User: The target is a cupin domain-containing protein from Actinomycetes: MFDIRQISIGSEPEGKSRVDVAEAVKPTTVAALPGIEVYQIWGTDSTPVVGPGEQDVSFAPYFPEPGGIRFLLLTMPPENAPAPEVTVDPAEAAAEAERVFPGVLAALQPDEFGRHRTDTVDVNLILDGELWLELDDGTETRLTPGYCVVQRGANHAWHNRSGRPVLMASVLIGAGRSA

The starting design is a 64-residue minibinder: LSKAELEAIDKEMKKDLAIKITAIYQLRYAPKTKENKALLRKLIKEASELQPAYMASLREIAAM

Predicted complex (target, then binder):
């Protein structure tokens, strides 16, 4: 649905700028998260070091450890979306999700609302469509394009009440948790 | 129990919990039939009961 593209810029040994990556980004999906498309763009496991040379890009685990970063876009289907045309066995789907997005299922609460909490600071930007952010007290905030959300390790849920897919950018920053 | 035995139990409980969470999420997008609603309630109950046992196992391993 969305045409997501990346350009990544680095430096040559003598200091001149260069293009390291220029490509369309293909979505990744898992049967455990029906209708969600994830566009994994960039990530590190520790403080990045800039300069000449190659930097290893890391996408796993899905939620970074302290000092790590994940930059991704995702789509979420509307809550009234049709059921998936094929039902995958839950054991098979869970194993797939752990291979593809290690740690994502562990963040989810065992409830029907999709509530989750992670030891991250999440910076989210709505790029297209609409999304509702629900907190534990039942407060919901309607988010439209241009909304910036800073979510500091709080329990929350996303609802797409709009009737069409939403596109959101996310930067996940691995964090410590105080008592 | 040994540390290795506790780690094996933890791995199995983690796997079982992940399966139940997946089934819950798949049912969120399934037709809202009486059967699917009943199955959803059953899975939420089972996962909610399993999650504290998993957390207790992690604390025991961490104390070793």
């Amino acid at each position: 649905m969305f045409d997501i593209r990346q350009i990544s810029i680095g430096s040559e040994p003598e200091g001149k700028s260069r293009v390291d990556v220029a490509e369309a980004v293909k979505p990744t999906t898992v049967a455990a998260l029906p209708g969600i498309e994830v566009y994994q763009i960039w990530g590190t496991d520790s403080t990045p070091v800039v300069g000449p040379g190659e930097q290893d890009v890391s996408f796993a685990p899905y939620f970074p450890e302290p000092g790590g970063i994940r930059f991704l876009l995702l789509t979420m289907p509307p809550e009234n979306a049709p059921a998936p045309e094929v039902t995958v066995d839950p054991a098979e789907a869970a194993a797939e999700a752990e291979r593809v997005f290690p740690g994502v299922l562990a963040a989810l609460q065992p409830d029907e609302f999709g509530r989750h909490r992670t030891d991250t600071v999440d910076v989210n930007l709505i790029l297209d469509g609409e999304l509702w952010l629900e907190l534990d007290d039942g407060t919901e905030t309607r988010l439209t394009p241009g909304y910036c959300v800073v979510q500091r390790g709080a329990n929350h849920a996303w609802h797409n009440r709009s009737g069409r897919p939403v596109l959101m950018a996310s930067v996940l920053i691995g964090a410590g948790r105080s008592a | 129990l040994s540390k290795a035995e506790l780690e094996a139990i933890d791995k199995e409980m983690k796997k079982d919990l992940a399966i139940k969470i997946t089934a819950i999420y798949q049912l969120r997008y399934a037709p809202k039939t009486k059967e699917n609603k009943a199955l959803l309630r059953k899975l939420i109950k089972e996962a909610s009961e399993l999650q504290p046992a998993y957390m207790a196992s992690l604390r025991e391993i961490a104390a070793m």

How does it sit?

Advisor: Two binder helices meet the target. On the first, Ile19, Thr22 and Ala23 gather around target Pro90, Gln26 hydrogen-bonds to the backbone of target Val88, and Tyr29 rests on target Pro34. The second lies along the target loop from Pro110 to Glu112. All structures and outcomes here come from computed predictions and comparisons between them, not from measurement.

User: With that as the baseline, what does p.Ile21Met/p.Met55Tyr do to the binder?

Advisor: It is predicted to bind more tightly, and this becomes the baseline. Ile21 touches only target Leu108, while the longer methionine also reaches target Gln109 and Pro110. Met55 has no stable partner, whereas tyrosine hydrogen-bonds to the backbone of target Ala106. Binder Gln51 also gains a backbone bond to target Leu108. This step cannot apportion the credit.

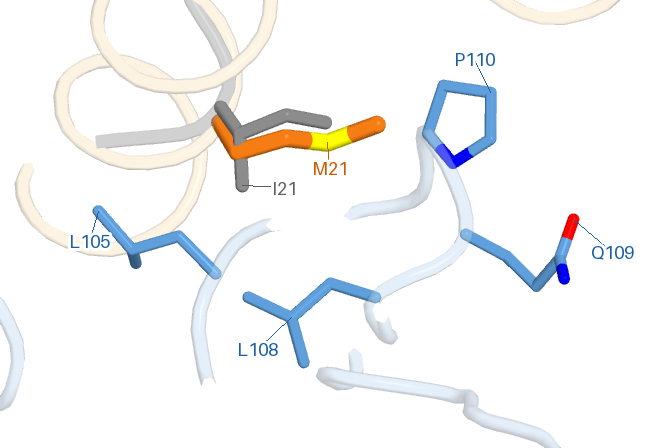
The p.Ile21Met site, with the old side chain gray, the new one orange, and target Leu105, Leu108, Gln109 and Pro110 blue. Throughout, dashed lines are the polar contacts of just the one model drawn; only those that persist from model to model count as bonds in the text.

User: What about p.Lys14Ser/p.Arg28Lys?

Advisor: The pair is predicted to bind more weakly, so the baseline stays. Serine gives up Lys14's salt bridge to target Glu98. Arg28 lies against target Phe113 and bonds to its backbone, but lysine only grazes that loop. Either loss could matter.

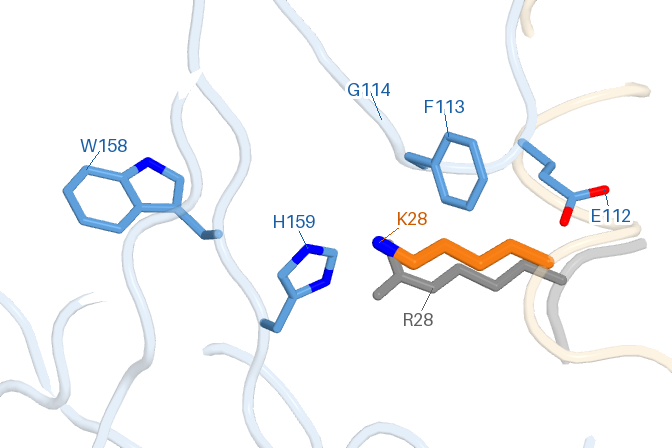
The p.Arg28Lys site beside target Glu112, Phe113 and Gly114.

User: And p.Arg28Lys/p.Tyr29Val?

Advisor: Predicted binding is weaker, and neither mutation is kept. The backbone bond from binder position 28 moves from target Phe113 to Glu112. Valine retains Tyr29's contact with target Pro34 but not Pro77, suggesting it is too short to replace the ring.

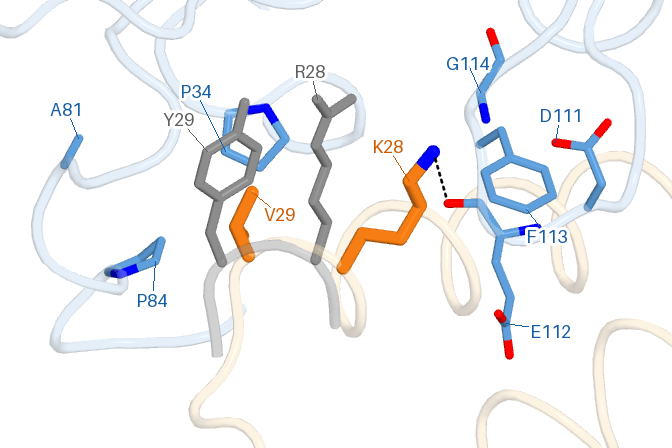
Mutations p.Arg28Lys/p.Tyr29Val, with target Pro34, Pro84, Glu112 and Phe113.

User: How does p.Tyr25Ile fare?

Advisor: This variant is predicted to bind more tightly and becomes the baseline. Tyrosine leans on target Leu33, Pro34, Ile36 and Gly114, while isoleucine only brushes the surface. However, binder Leu17, Ala18 and Met21 gain contacts with target Ala106, Glu98 and Leu105, respectively. Removing the bulky ring may let the helix settle better, even though binder Gln26 and Arg28 lose backbone bonds.

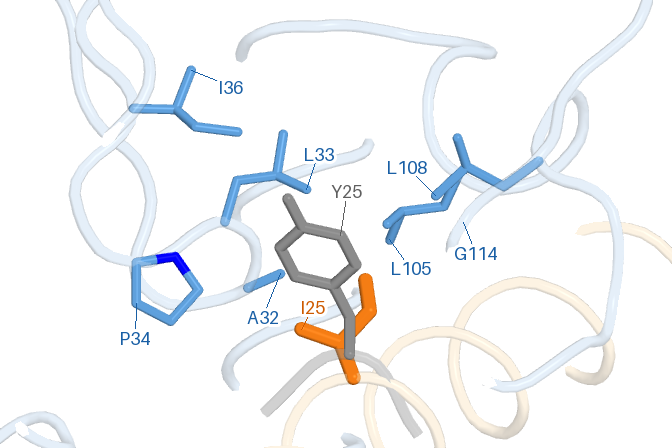
The p.Tyr25Ile site among target Leu33, Pro34, Ile36 and Leu108.

User: What happens with p.Met21Ile?

Advisor: Predicted binding is about the same, and Met21 stays. Isoleucine keeps target Leu108 and Pro110 but lets go of target Leu105 and Gln109. The extra reach seems dispensable, which hints that Tyr55 drives the first step's gain.

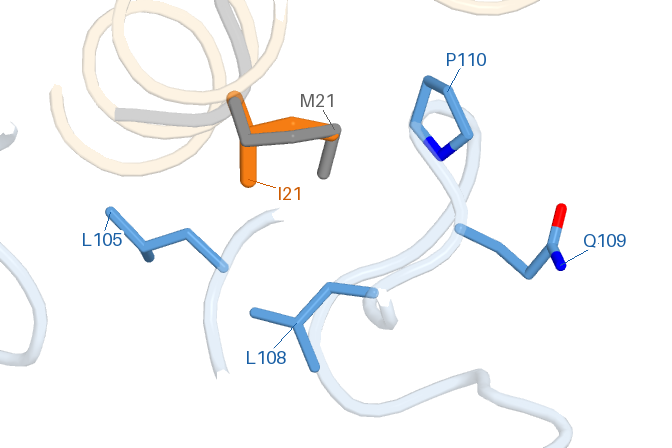
The p.Met21Ile site with target Leu105, Leu108, Gln109 and Pro110.

User: And p.Tyr54Gln, on the second helix?

Advisor: It is predicted to bind far more weakly and is dropped. Tyr54 rests on target Ala106, whereas glutamine finds no lasting contact. Binder Leu17 also loses target Ala106, and binder Lys14 and Ala18 lose target Glu98, so the ring may brace the neighbouring helix.

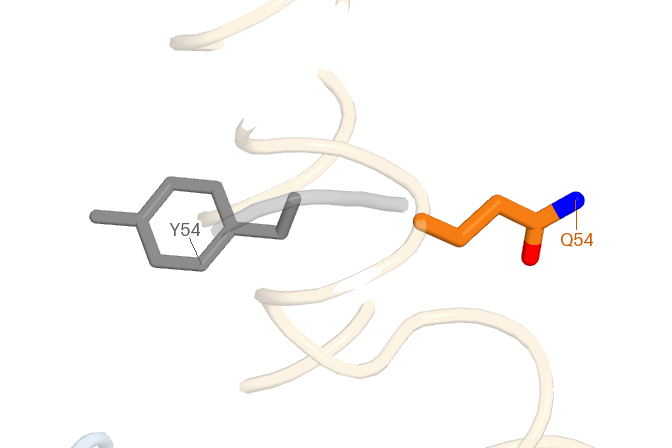
The p.Tyr54Gln site, with the old binder laid onto the new pose and no target residue near enough to draw.

User: What about p.Tyr55Lys?

Advisor: Weaker binding is predicted, so Tyr55 remains. Its bond to the backbone of target Ala106 disappears, and lysine makes no steady replacement. A rigid ring probably positions a hydrogen-bonding group better than a flexible chain does.

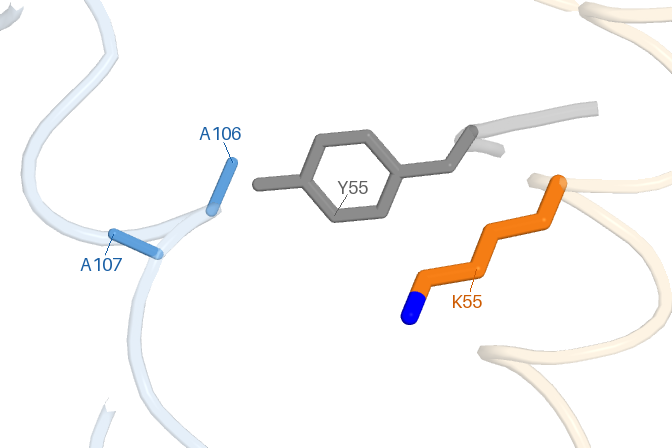
The p.Tyr55Lys site beside target Ala106 and Ala107.

User: What does p.Ala23Leu do?

Advisor: The design is predicted to bind more weakly, and alanine stays. Both side chains touch target Pro90, but with leucine, binder Lys14 loses its salt bridge and binder Tyr55 its backbone bond. Added bulk may shift the binder enough to disturb distant contacts.

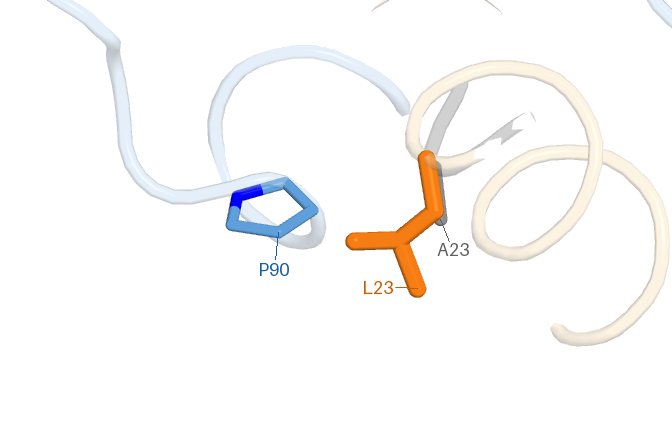
The p.Ala23Leu site against target Pro90.

User: And p.Leu17Pro/p.Ser48Asn?

Advisor: Far weaker binding is predicted, leaving the baseline unchanged. Beforehand, Leu17 contacts target Ala106 and Ser48 skims target Pro110. The variant cannot be placed reliably, so its contacts are unknown. Proline disrupts helices and is the likelier cause, but the step does not separate the two.

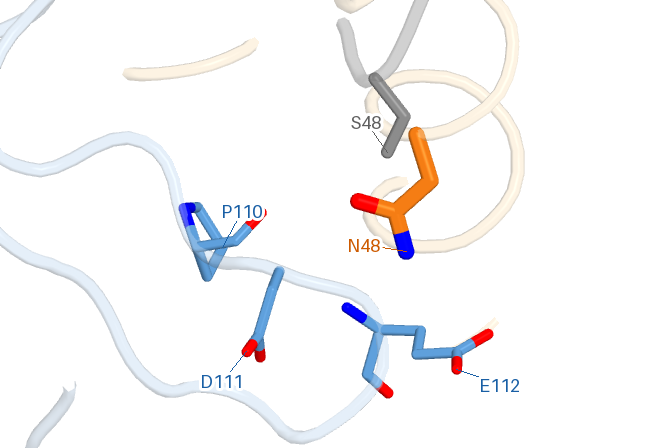
The p.Ser48Asn site near target Pro110, Asp111 and Glu112.

User: How about p.Ala18Thr?

Advisor: With threonine the design is predicted to bind more tightly, and it becomes the baseline. Both residues touch target Glu98 and Leu105, while binder Met21 and Arg28 shed some contacts. Threonine may fill the space better, but the contacts alone do not explain the gain.

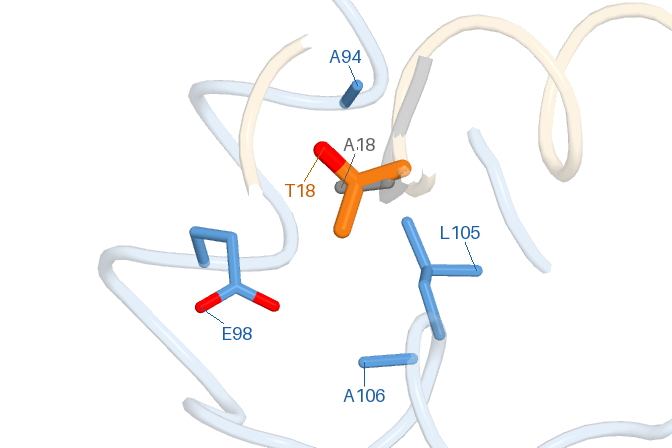
The p.Ala18Thr site among target Ala94, Glu98, Leu105 and Ala106.

User: What does p.Met21Ile do on this baseline?

Advisor: Predicted binding is essentially unchanged, so methionine is retained. Isoleucine holds target Leu105 and Leu108 while losing target Pro110. Either hydrophobic side chain appears adequate beside these leucines.

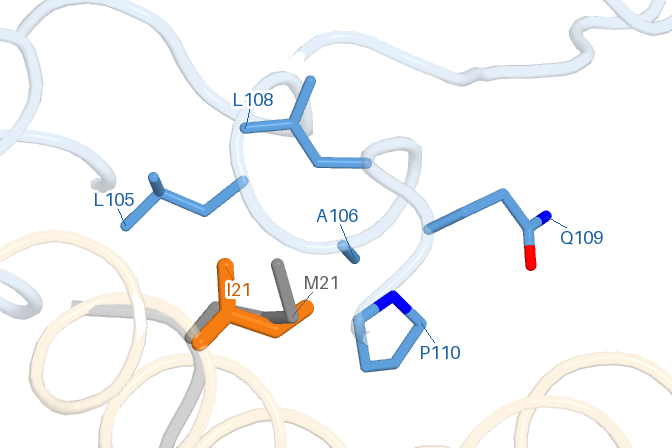
The p.Met21Ile site beside target Leu105, Leu108 and Pro110.

User: And p.Tyr29Lys?

Advisor: This variant is predicted to bind far more weakly and is set aside. Tyr29 lies against target Pro34, Pro82, Ala83 and Pro84, and with lysine no dependable pose emerges. Aromatic rings stack well on prolines, offering a broad face that neither lysine nor the earlier valine is likely to replace.

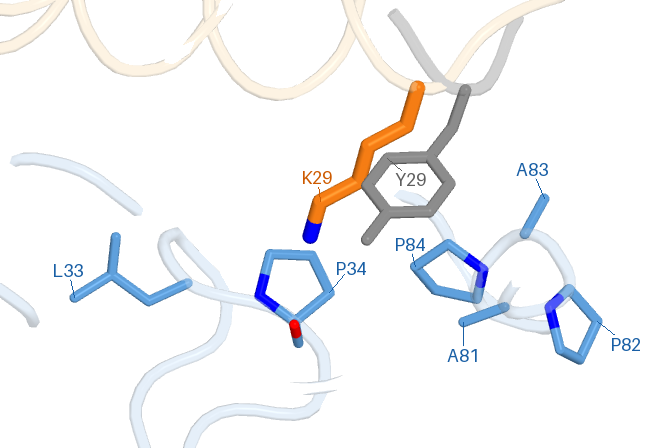
The p.Tyr29Lys variant laid onto the earlier pose, with target Pro34, Pro82, Ala83 and Pro84.

User: What about p.Lys14Gly/p.Arg28Tyr?

Advisor: Predicted binding is much weaker, and neither is kept. In the baseline, Lys14 pairs with target Glu98 and Arg28 bonds to the backbone of target Pro110. The variant's placement is too uncertain to assign contacts. Losing positive charges near acidic target residues could contribute, as could glycine loosening the helix.

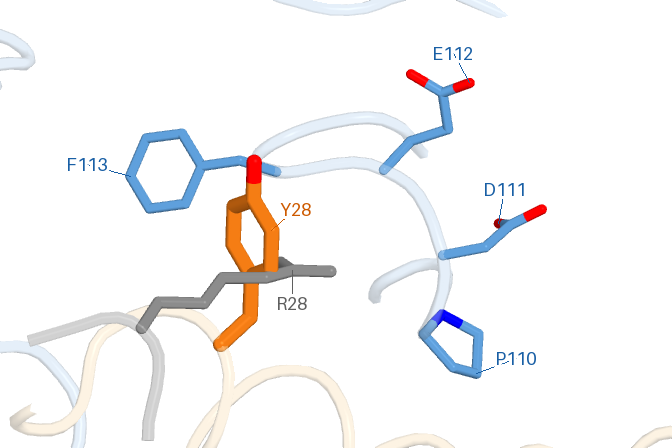
The p.Arg28Tyr site, with the variant laid onto the earlier pose, beside target Pro110 through Phe113.

User: How does p.Ile19Phe fare?

Advisor: It is predicted to bind more weakly, so isoleucine stays. Both cover target Pro90 and Ala91, but binder Gln26 now touches that proline and binder Ala23 no longer does. The larger ring may nudge the helix out of its fit.

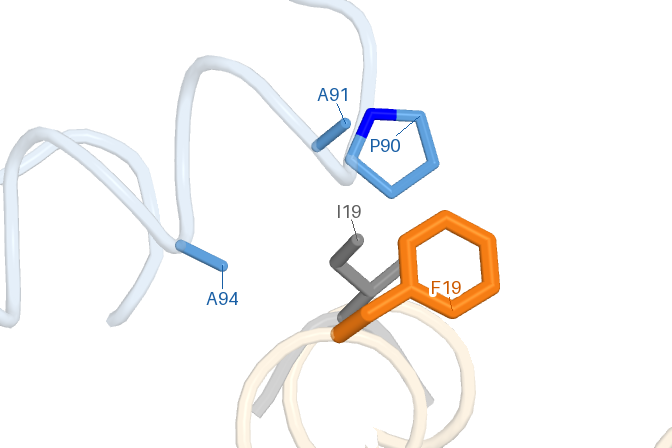
The p.Ile19Phe site with target Pro90, Ala91 and Ala94.

User: And p.Gln51Ser?

Advisor: The prediction is for far weaker binding, and glutamine remains. Its amide bonds to the backbone of target Ala106 and Leu108, whereas serine merely grazes target Pro110, probably being too short to span the gap. Binder Arg28 also loses its backbone bond.

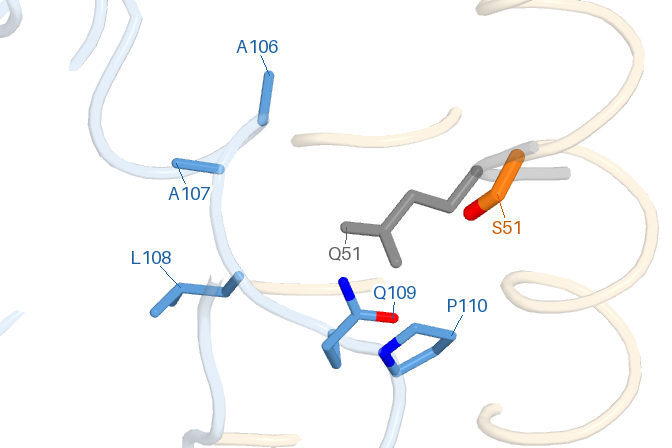
The p.Gln51Ser site alongside target Ala106 through Pro110.

User: What does p.Thr18Ile/p.Arg28Lys do?

Advisor: The pair is predicted to bind about as tightly as the baseline, which stands. Isoleucine keeps target Glu98 and Leu105 and adds target Ala94 and Ala106, while lysine loses Arg28's bond to target Pro110. A gain may offset a loss, or both may matter little.

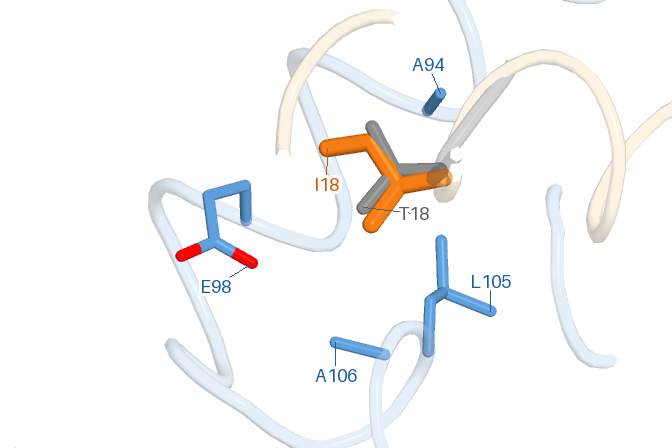
The p.Thr18Ile site among target Ala94, Glu98, Leu105 and Ala106.

User: Which design is best overall?

Advisor: The one carrying p.Ala18Thr/p.Ile21Met/p.Tyr25Ile/p.Met55Tyr, predicted to bind far more tightly than the start, with a confidently modelled interface: LSKAELEAIDKEMKKDLTIKMTAIIQLRYAPKTKENKALLRKLIKEASELQPAYYASLREIAAM

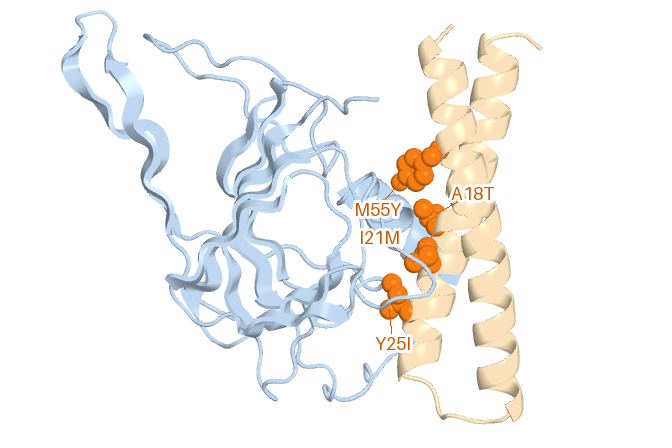
The final complex, with the target pale blue, the binder pale orange and side chains differing from the start as orange spheres.

User: What does this target want from a binder?

Advisor: On the binder's second helix, the predictions favor side chains that reach the target backbone around Ala106 and Leu108, namely Gln51 and Tyr55, with aromatic Tyr54 alongside. On the first helix, they favor Tyr29's ring against the target's prolines and moderate sizes elsewhere: Thr18 over alanine, Ile19, small Ala23, Ile25 over tyrosine, and methionine or isoleucine at 21. Binder Lys14, opposite target Glu98, looks worth keeping, though it is never changed alone, and the case for binder Arg28 is less clear.

They disfavor extra bulk facing target Pro90, flexible polar replacements for binder tyrosines 29, 54 and 55, a short side chain at 51, and probably proline or glycine within the first helix.